The site on this mannose-6-phosphate isomerase type II C-terminal domain-containing protein posed a mixed chemical problem. Its strands offered small aliphatic side chains and backbone groups, while tyrosines, glutamines and charges of both signs lay among and around them. A binder had to cover nonpolar surface without stranding those polar groups.

Target sequence: MLIPDAWRKTPKHRSPWGYYQILTDMPDHRIRRIVVYPGQSLSYQRHFHRSEHWYVIQGYAAVIKNGIGYALSQGKAIDLPVECWHRISNQGKENLVFIEIQTGDNFSDNDIERAEDDYGRV

Starting binder, a nanobody (VHH): QVQLVESGGGLVQAGGSLRLSCAASGSISNFFSMGWYRQAPGKQRELVAVINSEGDTSYADSVEGRSTISSDNAKNTVYLQLSSLKPEDTAVYYCNAYKHVSPGSDLLDEYWGQGTQVTVSS

The predicted pose of the binder on its target:
């Protein structure tokens, strides 16, 4: 079984927690494939000009959405509206892989606010 | 409501070992995952280790090979054994848990302990 060459050539944007690949970048949407290494998480953050939809391809995730937790695994999804505080963490032993669909009018990497307390409310 | 209480921290010489304990005020059999995080002065809180309800474990690179996370459901306690301690392991260590709101629910409650100080002298 061969993986298509286009997928192997898609640039990875690396961070200590994992990496992402931009699959589509259009004026009205952007789609990323996001990989989170075991035990790692993205920061607790929100966006002012976009909403996001996450669909889990594989893994064992805890998502915090506006202070409420959700267990997500393969085939599960969650909507993250504009200005929604959100964080995803990999609580499993393998890579967490999910597809992120962004919609809105600004997908700049600068459209982000990160919480000073990365773990949200208690 | 679940309370998490950490213990086992203290002052230890480099090369030494400590066992941290996190006692939960209720059963941990319905937990999605439990883990340990740490925060050194002036640094962001970072993952140390996680254990999930499937029994999978994962570790931060900085402690892999020197740490073991385990659980004892009869005592409602999660342990972190740290060995070969280094001055850079100095931090407040926090217990974290995600618990299913009810059996079969994908909703999670997130809990944090108050932390236990580990200080490793050179």
């Amino acid at each position: 079984m061969l993986i298509p060459d286009a997928w192997r050539k898609t640039p990875k944007h690396r961070s200590p927690w994992g990496y992402y690949q931009i699959l589509t970048d259009m004026p009205d949407h952007r789609i990323r494939r996001i990989v989170v290494y075991p035990g790692q998480s993205l920061s607790y953050q929100r966006h002012f000009h976009r909403s996001e939809h996450w669909y889990v391809i594989q893994g064992y995730a805890a998502v915090i959405k506006n202070g409420i937790g959700y267990a997500l695994s393969q085939g599960k999804a969650i909507d993250l509206p504009v200005e929604c505080w959100h964080r995803i963490s990999n609580q499993g032993k393998e890579n967490l892989v999910f597809i992120e669909i962004q919609t809105g009018d600004n997908f700049s990497d600068n459209d982000i606010e990160r919480a000073e307390d990365d773990y949200g409310r208690v | 409501q679940v309370q998490l209480v950490e213990s086992g921290g203290g002052l230890v010489q480099a090369g030494g070992s400590l066992r941290l304990s996190c006692a939960a005020s209720g059963s941990i059999s319905n937990f999605f995952s439990m883990g340990w995080y740490r925060q050194a002065p002036g640094k962001q809180r970072e993952l140390v280790a996680v254990i999930n309800s499937e029994g999978d474990t994962s570790y931060a690179d900085s402690v892999e090979g020197r740490s073991t996370i385990s659980s004892d459901n009869a005592k409602n306690t999660v342990y972190l054994q740290l060995s070969s301690l280094k001055p850079e392991d100095t931090a407040v260590y926090y217990c974290n848990a995600y618990k299913h709101v009810s059996p079969g629910s994908d909703l999670l409650d997130e809990y944090w302990g108050q932390g236990t100080q580990v200080t490793v002298s050179s």

All structures here were modeled, and every binding effect is a prediction rather than a measurement. Numbering is sequential along each chain, not by an antibody scheme. Each mutant was compared with the parent, the best design up to that point.

## Mutant 1

Summary for D106S+L107R+L108S: a large predicted setback. In the parent's CDR3, Asp106 and Leu108 made backbone hydrogen bonds to target Ala71 and Gly69, Asp106 paired with target Lys76, and Leu107 lay against target Tyr70. The mutant had no reliable pose, and no single substitution could be blamed.

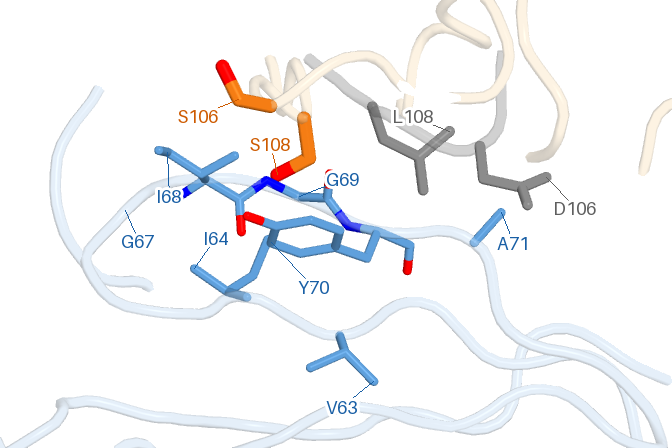
L108S and D106S overlaid on the parent's pose near target Gly69, Tyr70 and Ala71, with old side chains gray, new ones orange and target residues blue. Each close-up shows one of several predicted models, with close polar atoms joined by dashes; some don't hold up in repeat predictions, and the text doesn't count them.

## Mutant 2

Introducing L108K sharply lowered predicted affinity. Binder Leu108 had covered target Ala62, Gly69, Tyr70 and Ala71. Lysine gave no dependable model, perhaps because this largely nonpolar patch could not compensate a buried charge.

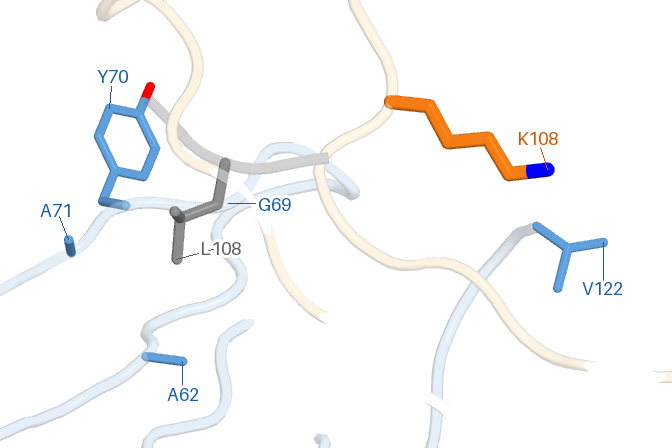
L108K overlaid on the parent's pose near target Ala62, Tyr70 and Ala71.

## Mutant 3

N52H+Y98N+D106A pushed predicted binding far downward. Binder Asn52 in CDR2 had hydrogen-bonded to the backbone of target Gln91. Tyr98 in CDR3 had rested on target Ala62, Ile64 and Gln91 and hydrogen-bonded to Arg87. Alanine at 106 also removed a salt-bridging carboxylate. The pose became uncertain, and the three effects were inseparable.

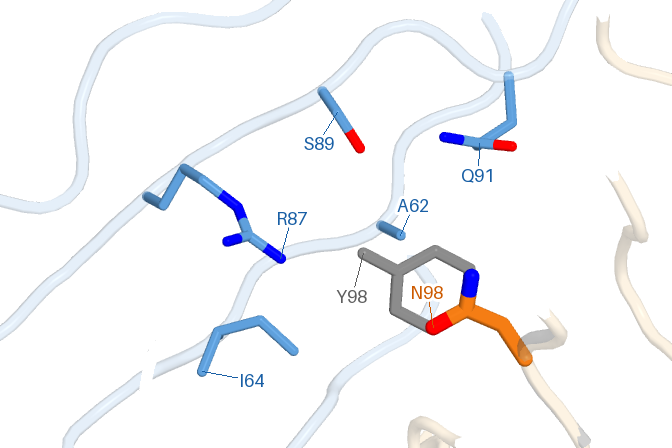
Y98N overlaid on the parent's pose near target Ile64, Arg87 and Gln91.

## Mutant 4

Introduced into the binder, L108Y was a major setback for predicted binding. No convincing pose emerged. The ring was probably too bulky for the space leucine had filled beside target Gly69 and Ala71.

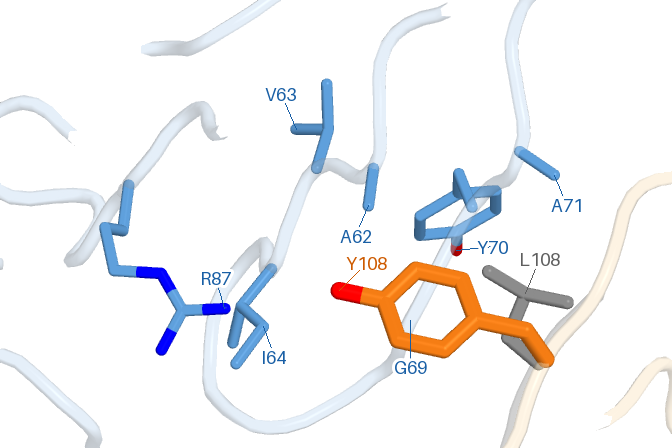
L108Y near target Gly69, Tyr70 and Ala71.

## Mutant 5

Summary for E110V: a predicted improvement. Binder Glu110 in CDR3 had formed a salt bridge with target Arg87, whereas valine only brushed target Ile64 and Gly69. Binder Leu108 also lost touch with target Ala62. These contacts did not explain the gain. The mutant became the parent.

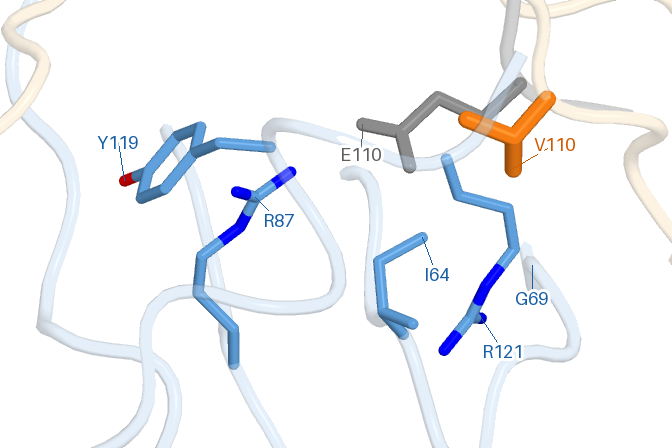
E110V near target Ile64, Gly69 and Arg87.

## Mutant 6

Introducing D56E+S58T+Y98D greatly reduced predicted affinity. In CDR2, Asp56 had paired with target Lys93, and Ser58 had hydrogen-bonded to the backbone of target Gly39 and Gly92. No reliable pose remained. Exchanging the binder's Tyr98 ring for a short acid was the most drastic substitution, but it was not isolated.

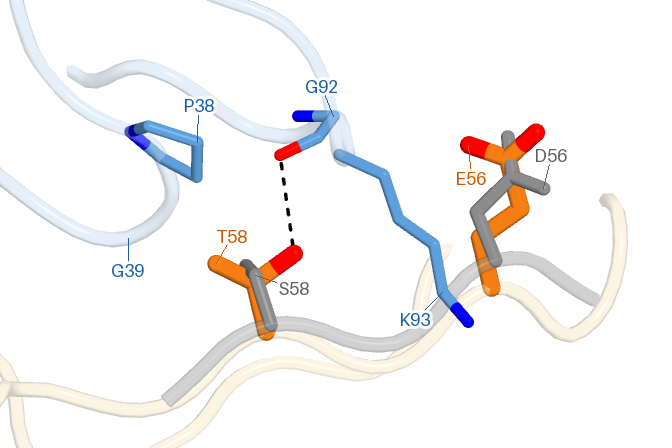
S58T and D56E near target Pro38, Gly92 and Lys93.

## Mutant 7

Y98L drove predicted binding steeply downward. Leucine merely grazed target Ala62, Ile64 and Gln91 and could not hydrogen-bond to Arg87. Binder Ser33 also stopped packing against Gln91, although binder Gln39 gained a hydrogen bond to the backbone of target Glu116. Hydrophobicity alone apparently could not replace tyrosine's reach and hydroxyl.

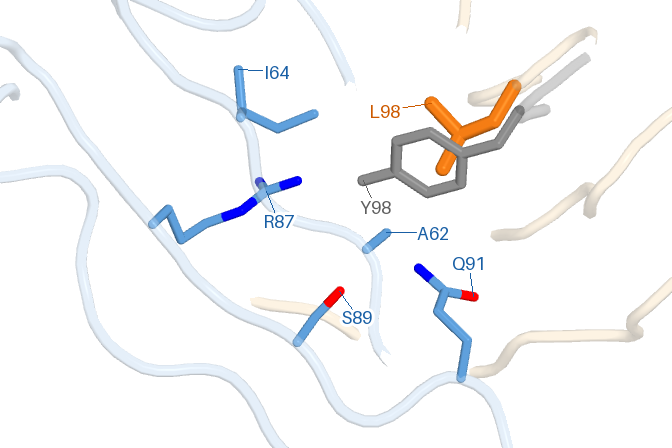
Y98L near target Ala62, Ile64, Arg87 and Gln91.

## Mutant 8

In this binder, L108S was a large setback for predicted binding, with no trustworthy pose. Serine could in principle keep the backbone hydrogen bond to target Gly69, so the lost nonpolar cover of target Tyr70 and Ala71 was the likelier cause.

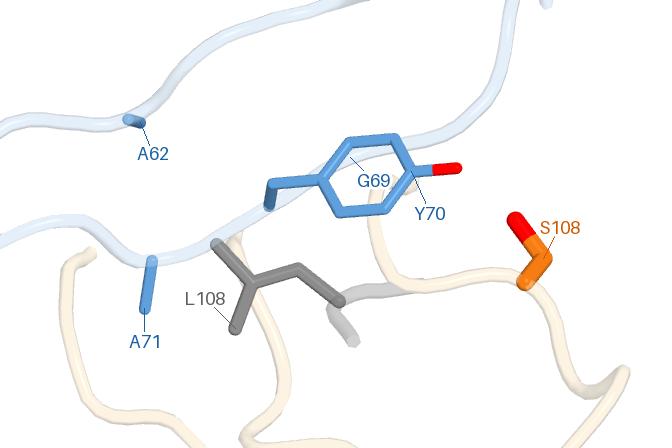
L108S overlaid on the parent's pose near target Gly69, Tyr70 and Ala71.

## Mutant 9

Summary for L108F: a large predicted setback. Phenylalanine kept the position nonpolar yet gave no settled pose. Together with the tyrosine result, this suggested that target Gly69, Tyr70 and Ala71 suited leucine's branched shape better than a flat ring.

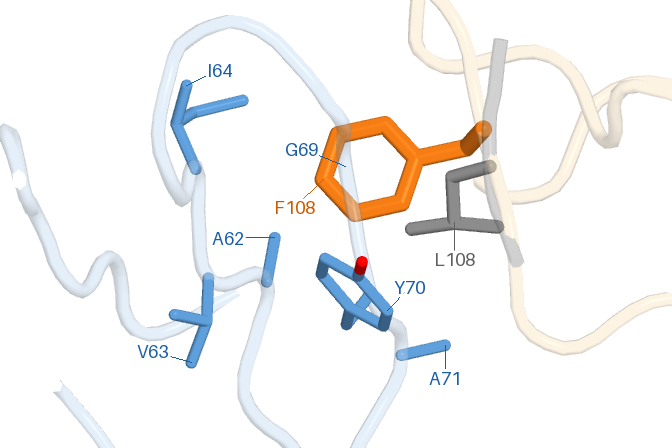
L108F near target Gly69, Tyr70 and Ala71.

## Mutant 10

Introducing N30G+E54G+L107R left predicted affinity about the same. Binder position 30 in CDR1 had no lasting target contact with either residue. Glycine at 54 in CDR2 gave up a hydrogen bond to target Tyr60, while Arg107 kept leucine's contact with target Tyr70 and added Ile68. Loss and gain may have offset each other. The parent was retained.

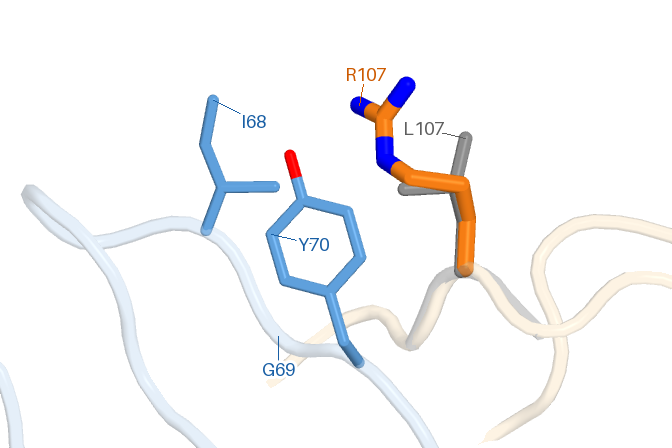
L107R near target Ile68 and Tyr70.

## Mutant 11

Y98I sent predicted binding far downward and left no credible pose. Like leucine, isoleucine lacked both a ring to lay across target Ala62, Ile64 and Gln91 and a hydroxyl for Arg87, which plausibly accounted for the loss.

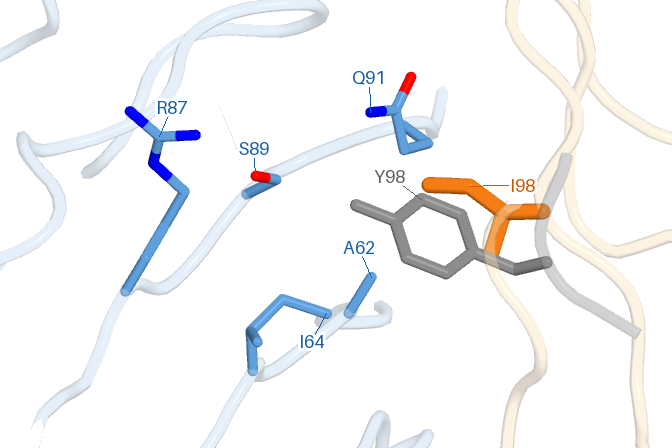
Y98I near target Ile64, Arg87 and Gln91.

## Mutant 12

Introduced together, F32H+E54R+L107R were an improvement for predicted binding. Phe32 in CDR1 had lain against target Ala61, Ala62, Ala71 and Gln91. His32 kept the Ala62 and Gln91 contacts, met target Tyr60, and hydrogen-bonded to Tyr60 through its own backbone and to the Ala61 main chain. Binder Arg54 leaned on Tyr60 in place of glutamate's hydrogen bond, and Arg107 again spanned target Ile68 and Tyr70.

Binder Leu108 regained target Ala62, while binder Leu47 and Ser58 lost contacts with target Gln40 and Gly92, respectively. Closer engagement around Tyr60 may have helped, but no substitution earned individual credit. All three were carried forward.

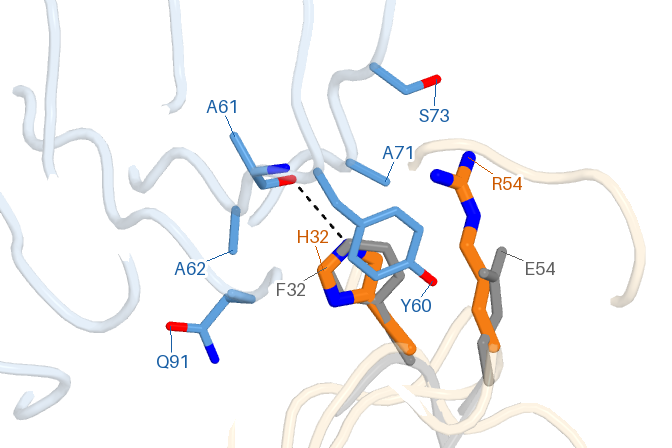
F32H and E54R near target Tyr60, Ala61, Ala62 and Gln91.

## Mutant 13

Summary for H100S: a predicted setback. His100 in CDR3 had only skimmed target Ala71, and serine made no persistent contact. Binder Leu108 lost target Ala62, although binder Leu47 and Ser58 recovered their earlier contacts. The larger side chain may have helped support the loop.

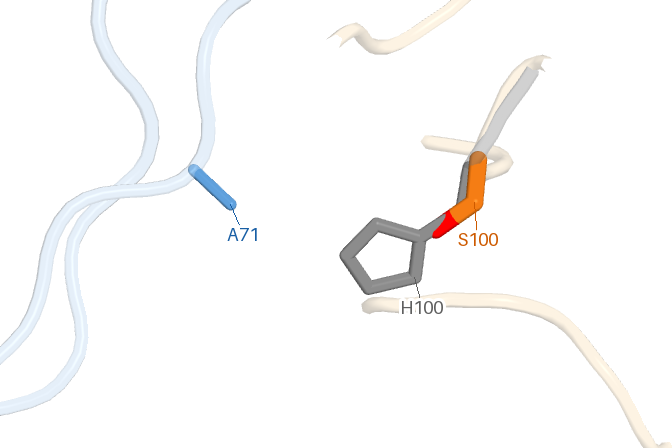
H100S near target Ala71.

## Mutant 14

Introducing S53E+H100Y+V110E raised predicted affinity. Glu53 in CDR2 kept serine's hydrogen bond to target Tyr60 and added packing against it. Binder Tyr100 lightly touched target Tyr60 and Ala71. The restored Glu110 paired with target Arg87 again and rested on Ile64, and framework Arg45 gained a salt bridge to target Asp117.

Binder His32 lost both its hydrogen bonds, and Asp106 lost its pairing with target Lys76. Since valine at 110 had earlier outdone glutamate, the reversion could not be assumed to be the cause of the gain. This mutant became the parent.

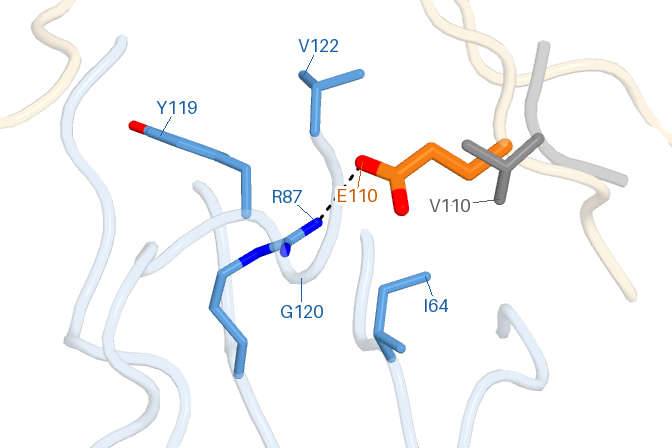
V110E near target Ile64, Arg87 and Tyr119.

## Mutant 15

H32S+S33D+Y98R pushed predicted binding strongly downward. The binder's His32, Ser33 and Tyr98 had all met target Gln91, with Ser33 hydrogen-bonding to it. No dependable pose was found. Arginine at 98 might also have repelled target Arg87, but this was not tested alone.

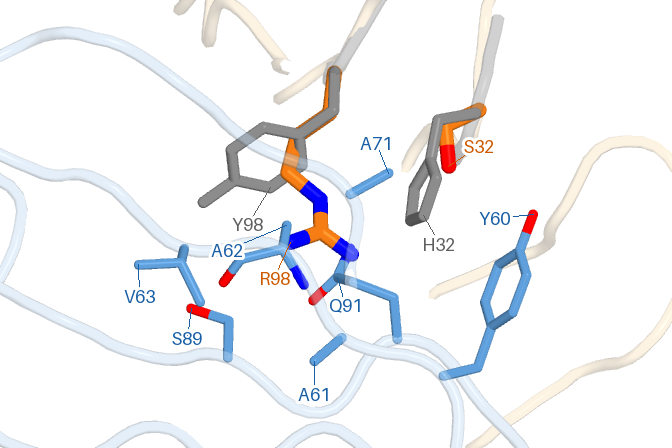
Y98R and H32S overlaid on the parent's pose near target Tyr60, Ala62 and Gln91.

## Mutant 16

Introduced into the binder, S33P+R54F+N96D was a severe setback for predicted binding, leaving the pose unresolved. Proline removed the Ser33 hydroxyl beside target Gln91, and aspartate added charge where Asn96 in CDR3 had grazed that residue. Phenylalanine replaced the arginine lying on target Tyr60. Any of these could have contributed.

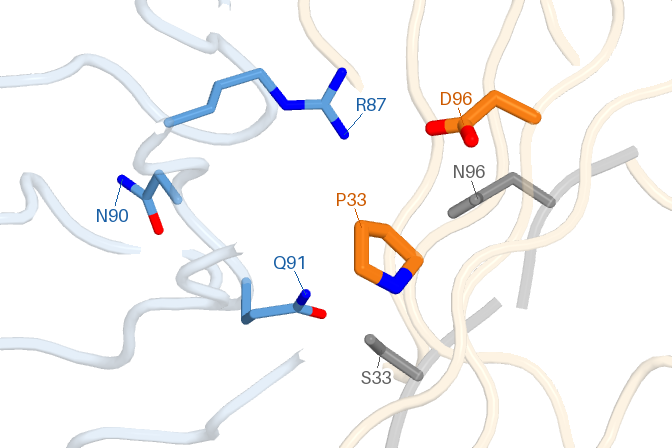
S33P and N96D near target Arg87, Asn90 and Gln91.

## Mutant 17

Summary for L108S on the current parent: a large predicted setback, again without a reliable pose. The substitutions accumulated elsewhere apparently could not make up for leucine's coverage of target Ala62, Gly69, Tyr70 and Ala71.

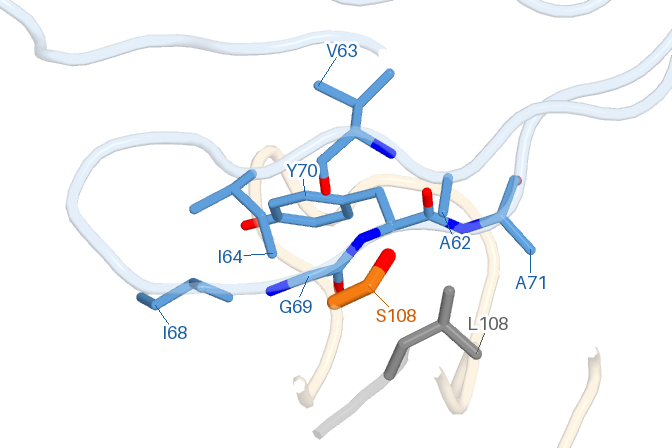
L108S overlaid on the parent's pose near target Ala62, Gly69 and Ala71.

## Mutant 18

Introducing S33I+S58L+L108M lowered predicted affinity greatly. Bulkier nonpolar residues replaced the binder serines facing target Gln91 and Pro38, and flexible methionine replaced the branched leucine. With no firm pose and three simultaneous substitutions, methionine's own effect remained unknown.

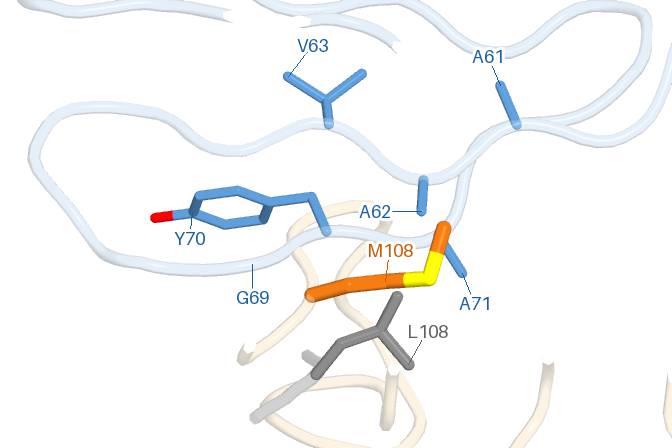
L108M overlaid on the parent's pose near target Ala62, Tyr70 and Ala71.

## What the predictions favored

Mutant 14 was the best design overall, with a confidently modeled interface and far better predicted binding than the start. It carried F32H+S53E+E54R+H100Y+L107R, with position 110 back at glutamate.

Final sequence: QVQLVESGGGLVQAGGSLRLSCAASGSISNFHSMGWYRQAPGKQRELVAVINERGDTSYADSVEGRSTISSDNAKNTVYLQLSSLKPEDTAVYYCNAYKYVSPGSDRLDEYWGQGTQVTVSS

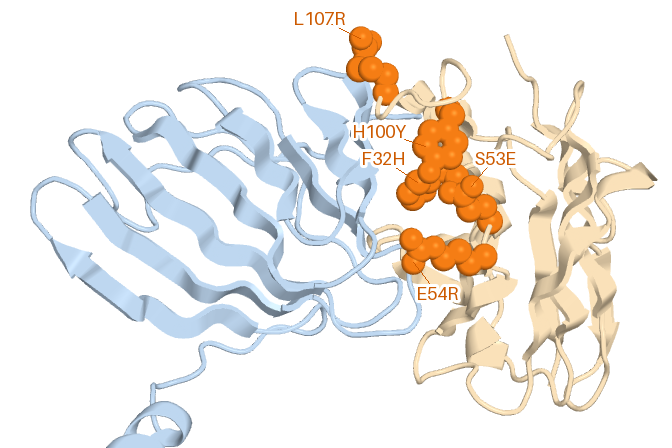
The final complex, with the target pale blue, the binder pale orange and side chains differing from the start as orange spheres.

The predictions most clearly favored two CDR3 residues: Leu108, fitted against target Ala62 and the Gly69 to Ala71 strand, and Tyr98, covering target Ile64 and Gln91 while hydrogen-bonding to Arg87. Small polar side chains at binder 33 and 52 served target Gln91, and an acid at 56 met target Lys93, although these were never varied alone. Framework Tyr37, Arg45 and Trp112 packed around target Tyr119 and went untested.

The rim allowed more choice. The best model placed His32, Glu53 and Arg54 around target Tyr60 and Arg107 along target Ile68 and Tyr70. A ring at binder 100 was preferred to serine, and both valine and glutamate at 110 appeared in improved designs. The predictions argued against aliphatic replacements at 98, against lysine, serine or aromatic rings at 108, and against altering several contacts with target Gln91 at once.